Interviewer: What is the target?

Designer: A tetratricopeptide repeat protein from Planctomycetaceae, possibly just one domain of it.

Interviewer: The target sequence is MAAEDQIYDEALKLKEAGDIEAAVAKWFEGIELNPNHAITHSALAVHLHRLGRKEEAVKHAKRVTEIEPNDAFSFTQLSVICQRCGLIPEAEEAMARAHMISGHRH

Our starting minibinder, 75 residues long, is SRLRELRDERNKILDAQEEIGLDNVFAIAHRIKRSGGKTKQAKKDARKLKKMRKAINKLSKKLTKVQKEIRKAEQ

Backbone model:
């Protein structure tokens, strides 16, 4: 198991125990180890928003779309985070991108 | 009022998405990838993941529509 995957699992346990601040700190350790660990950026986007750190949450959600630009769900997540943060035009752009990727003709 | 009804609908959609958990979707996808995708558990997880993604996508489409209506009503 890669070290950043193990760190992700440890942070998830902290979140399940109710310590969101500690979970976020642990996920940041994972990003230091692997800046391209998409699953950790996804977790940070969700939980930084829960802590009221909205600009950081959007930054991490955007990072997931950069790491996995062909995964429609990375854009769905970005749209949801943007809407929760009050960034409506950005949320609409992200949803349109998600539909384009997932709605391939054929 | 119309604006109040729209904001209540938005909150219901946000709550429904939170029950599924966006981070859970990515965590399950990661678990499948790390297992190689061939085990009986990985195949079961893949079916669960497909349902979760579909539900979040449907809710996200509704959320975008409701937010547009809220923006109009606030003008």

Where does it sit?

Designer: Its three helices lie against a mostly helical site, running from the target's D5 and Y8 past F73 and R84 to E92. Every structure here, and every gain, loss or tie in binding, is computed rather than measured.

Interviewer: The first mutation is D15S in helix 1, where the aspartate has no steady target contact. How does binding respond?

Designer: It is predicted to improve, making this the current lead. The serine has no steady contact either, so contacts don't explain the gain.

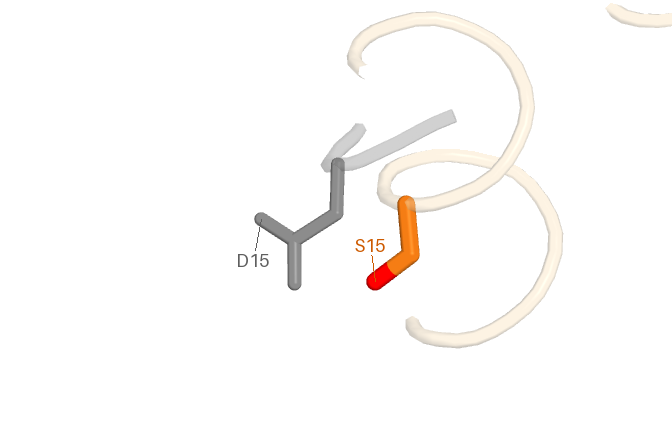
D15S, with no target residue near enough to draw; close-ups show old side chains in gray, new ones in orange and target residues in blue. These views use one predicted model apiece and draw its polar contacts as dashes; only those that persist from model to model count as bonds in the text.

Interviewer: Next, F26T and Q67F. F26, in helix 2, rests against target I39, S42, V46 and Q77; Q67, in helix 3, touches target I88 and hydrogen-bonds to Q83. What happens to the interaction?

Designer: It loosens greatly in the model, so both are dropped. T26 touches only target Y8 and I39, while F67 keeps its neighbours without the hydrogen bond. Losing the large ring at 26 may matter, but either mutation could be responsible.

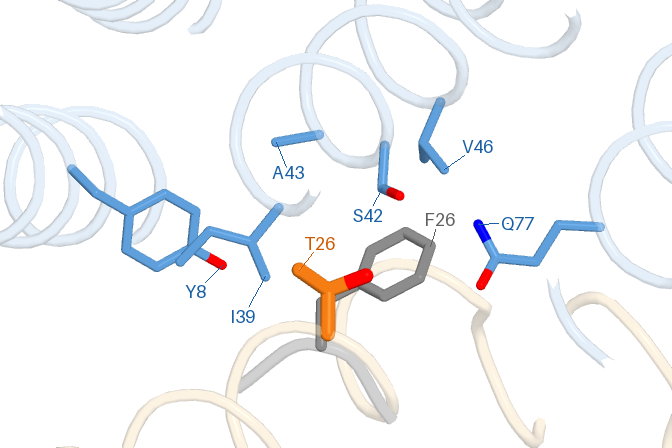
F26T with target Y8, I39, S42, A43, V46 and Q77.

Interviewer: E18Y and R71V. E18, in helix 1, forms salt bridges with target R50 and R84, as R71, in helix 3, does with target E92. Tighter, looser or the same?

Designer: Much looser, by prediction, and we keep neither. Y18 only grazes target R84, V71 has no steady partner, and the binder shifts. Removing charge pairs at two places is the likely cost.

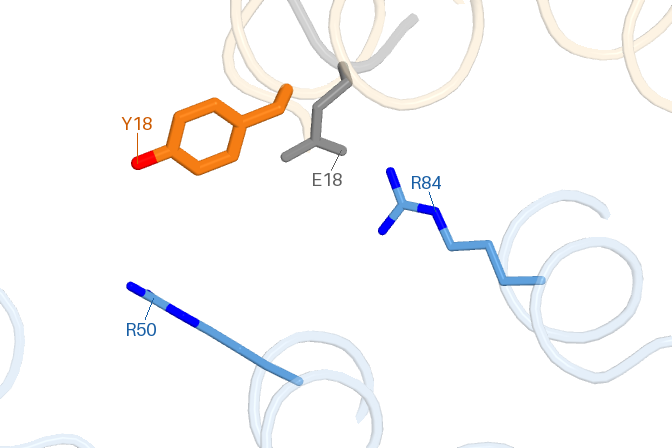
E18Y with target R50 and R84.

Interviewer: S60H replaces a helix 3 serine lying against target M95. Is that favourable?

Designer: It is computed to be unfavourable, so serine stays. Histidine touches target S79 as well as M95, but binder T64 loses target E92. The ring may be too bulky here.

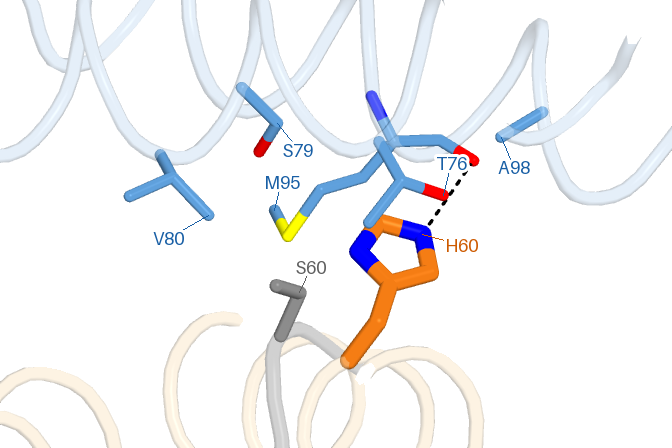
S60H with target T76, S79, V80, M95 and A98.

Interviewer: H30R and R53K. H30, in helix 2, touches target D5 and Y8 and hydrogen-bonds to D9. R53, in helix 3, touches target F73 and pairs with D71. What is the effect?

Designer: Predicted binding improves, and both enter the current lead. R30 keeps those neighbours and forms a salt bridge with target D9; K53 keeps F73 but loses D71. A positive charge plausibly suits the acidic patch near 30, though neither mutation is isolated.

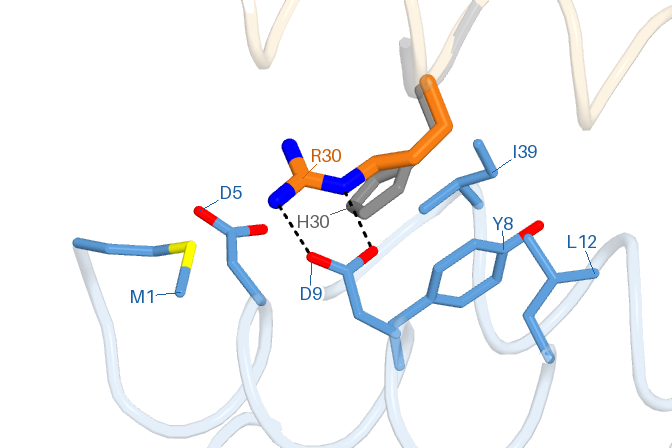
H30R with target M1, D5, Y8, D9, L12 and I39.

Interviewer: What does S60A do to the interaction, with the serine still against target M95?

Designer: Nothing notable is predicted, and the current lead stands. Alanine also touches target M95, so the hydroxyl seems to add little in this pose.

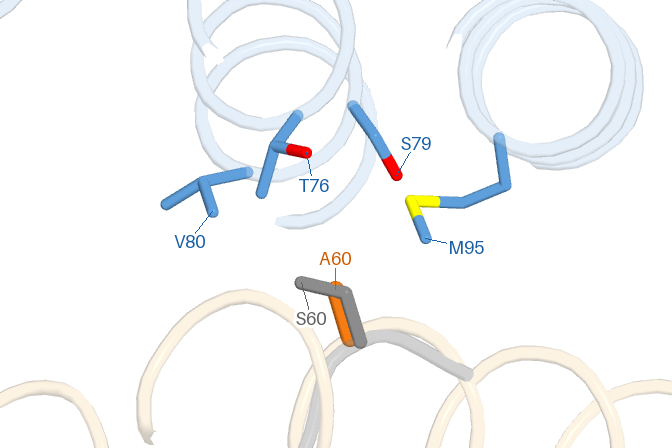
S60A with target T76, S79, V80 and M95.

Interviewer: D23W and F26W, both in helix 2. D23 pairs with target K15 and R50 and hydrogen-bonds to H47; F26 contacts target I39, S42, A43, V46 and Q77. Your verdict?

Designer: Looser in the model, so neither stays. W23 merely brushes target K15 and V46, and W26 retains only I39 and S42. Lost polar bonds, a poorly fitting ring, or both could explain it.

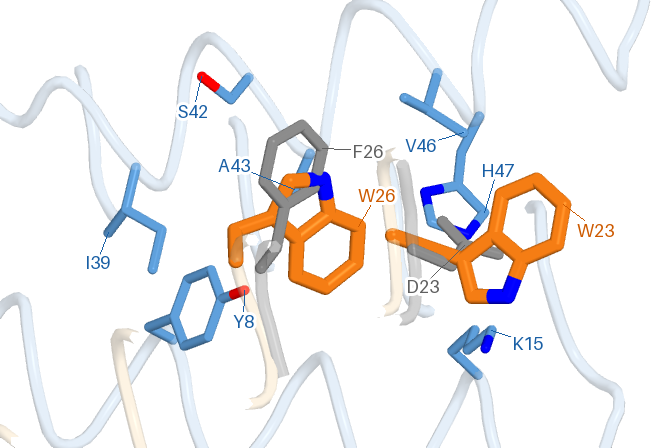
F26W and D23W with target Y8, K15, I39, S42, A43, V46 and H47.

Interviewer: Q17I and R30N. Q17, in helix 1, hardly reaches target V80 and R84, while R30 touches target D5 and Y8 and pairs with D9. Favourable or unfavourable?

Designer: Favourable, by prediction, giving a new current lead. I17 settles against target V80, and N30 against I39. The pose shifts: binder L14 gains target V80 and Q83, and binder S15 hydrogen-bonds to target R84. Better nonpolar packing along helix 1 may outweigh the lost salt bridge, but the credit can't be divided.

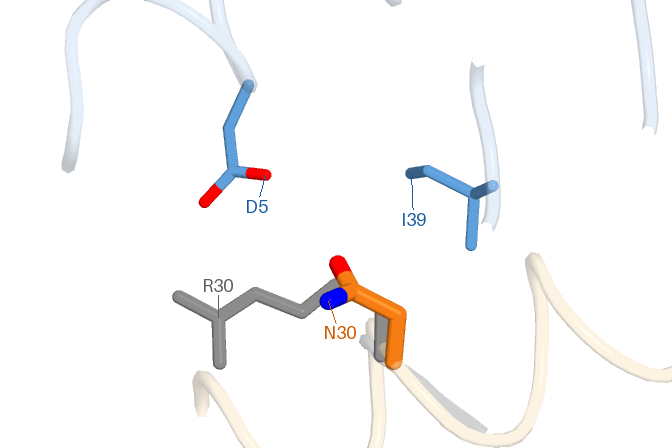
R30N with target D5 and I39, the old binder laid onto the new pose.

Interviewer: E18D and L63F. E18 now touches target V80 and pairs with R84; L63, in helix 3, skims target Q83 and M95. How does binding fare?

Designer: It is expected to suffer badly, and both are discarded. D18 keeps the salt bridge but loses target V80, and binder S15 loses its hydrogen bond. F63 makes fuller contact with the same neighbours. Aspartate may be too short, or the ring may crowd the interface.

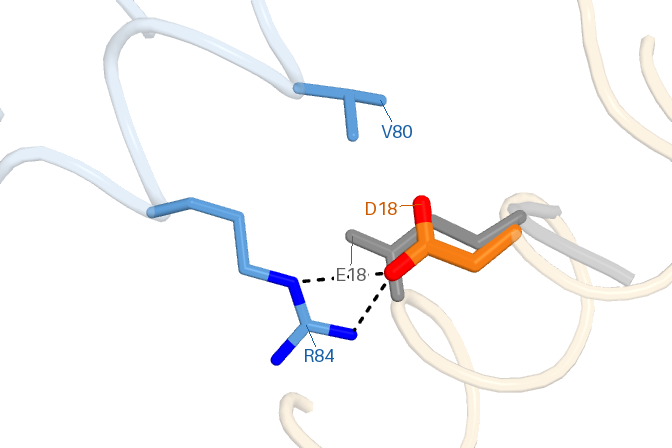
E18D with target V80 and R84.

Interviewer: N11D with S60A. N11, in helix 1, grazes target R84, and S60 now hydrogen-bonds to target H99 besides touching M95. What happens to the interaction?

Designer: The model has it loosening, so the current lead stays. D11 has no steady contact, and A60 keeps only target M95. The pose shifts, undoing the recent gains of binder L14 and S15. The missing hydroxyl is one possible cause.

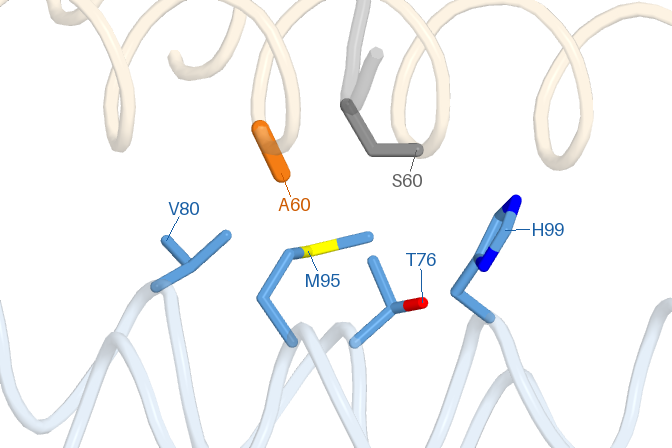
S60A with target T76, V80, M95 and H99.

Interviewer: E18D and F26L. E18 holds target V80 and R84, and F26 now sits among target S42, V64, F73 and S74. Tighter or looser?

Designer: Far looser, as computed; neither is kept. D18 again retains only its salt bridge, and L26 touches target I39, S42 and F73 but misses V64 and S74. Both smaller side chains may lack the reach.

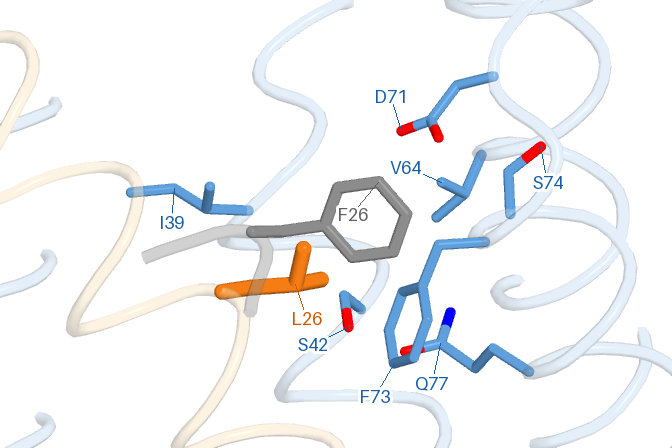
F26L with target I39, S42, V64, D71, F73, S74 and Q77.

Interviewer: Now S60A alone, replacing the serine that touches target M95 and bonds to H99. Is it favourable?

Designer: Here it is predicted to be unfavourable, so S60 remains. Alanine keeps target M95, loses H99, and the pose shifts. This mutation was neutral before that hydrogen bond existed, which suggests the hydroxyl matters once it has a partner.

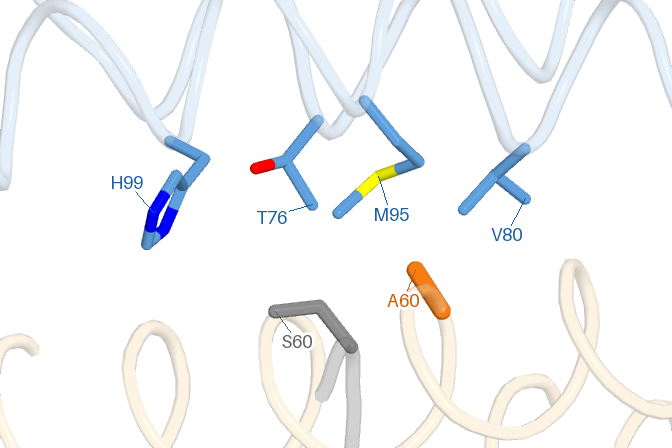
S60A alone, with target T76, V80, M95 and H99.

Interviewer: R34N changes a helix 2 arginine that touches target D5 and pairs with D9. What is the effect?

Designer: Predicted binding is essentially unaltered, and we keep R34. N34 and binder N30 both hydrogen-bond to target D5, perhaps offsetting the lost salt bridge.

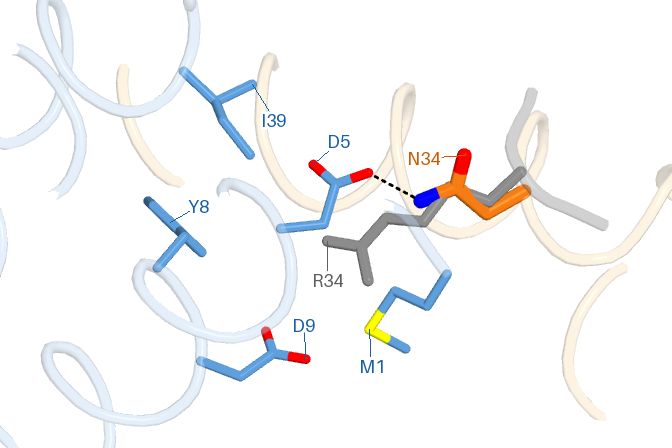
R34N with target M1, D5, Y8, D9 and I39.

Interviewer: E18N and I56Q. E18 engages target V80 and R84, and I56, in helix 3, leans on target F73. What do they do to the interaction?

Designer: They loosen it sharply in the model and are set aside. N18 scarcely reaches target R84. Q56 still touches target F73, but binder K53 no longer does. The lost charge pair could be responsible, as could a polar group beside that ring.

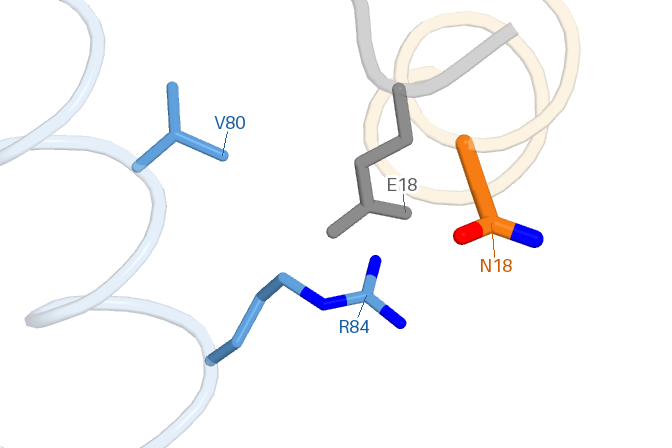
E18N with target V80 and R84.

Interviewer: S15A and F26Q. S15 hydrogen-bonds to target R84; F26 contacts target S42, V64, F73 and S74. Your verdict?

Designer: Much looser, by prediction, so neither carries forward. A15 only brushes target R84, and Q26 keeps just S42, with a hydrogen bond. That probably can't repay the loss of both ring packing and the serine's bond.

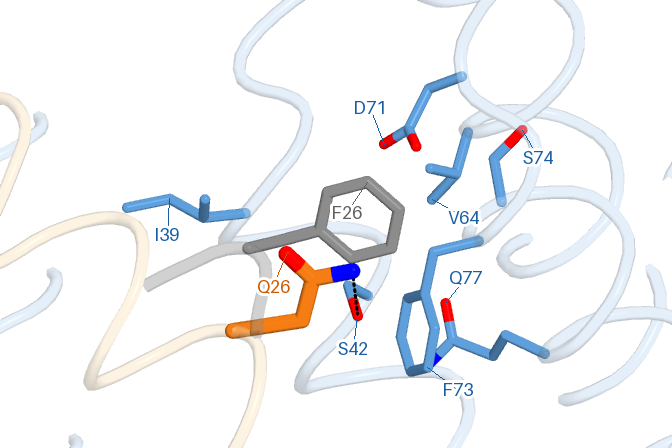
F26Q with target I39, S42, V64, D71, F73, S74 and Q77.

Interviewer: N30Y and K61Y. N30 touches target I39, and K61, in helix 3, lightly meets target H99. Favourable or unfavourable?

Designer: Neither; the prediction looks neutral, and the current lead holds. Y30 keeps target I39 and hydrogen-bonds to D5, while Y61 rests against H99. Binder A27, R34 and N57 lose contacts, so gains and losses may cancel.

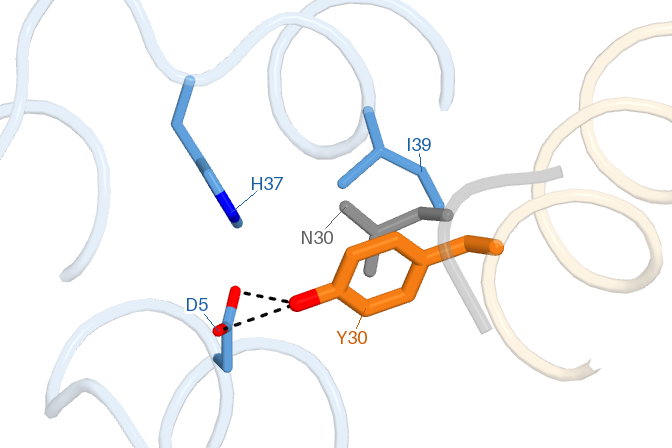
N30Y with target D5, H37 and I39.

Interviewer: E18L and R34E. E18 touches target V80 and pairs with R84; R34 touches target D5 and pairs with D9. How does binding respond?

Designer: It is predicted to suffer heavily, and both are dropped. L18 contacts target H49, V80 and R84 but cannot form a salt bridge. E34 brings a negative charge near target D5, probably adding repulsion.

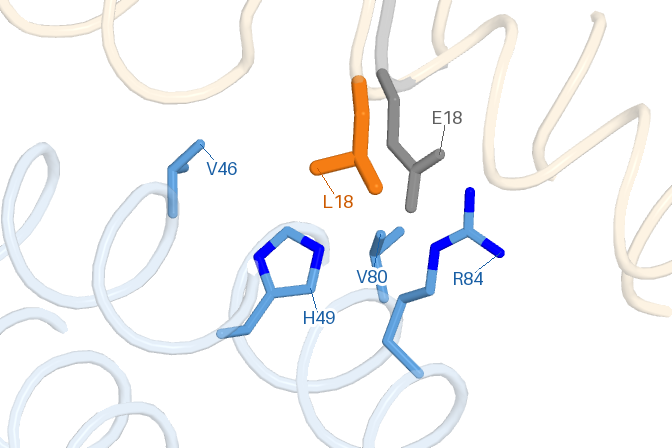
E18L with target V46, H49, V80 and R84.

Interviewer: Which design is best overall?

Designer: The one carrying D15S, Q17I, H30N and R53K. It is predicted to bind far better than the start, with a confidently modelled interface.

Its sequence is SRLRELRDERNKILSAIEEIGLDNVFAIANRIKRSGGKTKQAKKDARKLKKMKKAINKLSKKLTKVQKEIRKAEQ

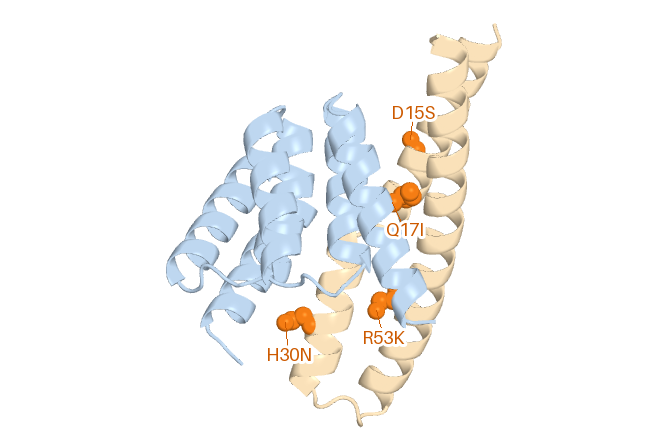
The final complex, with the target pale blue, the binder pale orange and side chains that differ from the start as orange spheres.

Interviewer: So what does this target want from a binder?

Designer: The predictions favour glutamate at binder position 18, long enough to touch target V80 and charged to pair with R84. At 26 they favour phenylalanine, nestled among target S42, V64, F73 and S74. Every replacement at either position fared worse, although always alongside another mutation.

Around these, the best design uses nonpolar L14 and I17 against target V80, and L22 and I56 against target F73. Serines at 15 and 60 hydrogen-bond to target R84 and H99, and R71 pairs with target E92. Position 30 accepts varied side chains, and 34 takes arginine or asparagine.

The predictions argue against shortening or neutralising E18, resizing F26, adding bulk at 60 or removing its hydroxyl once bonded, and probably against placing a negative charge near target D5.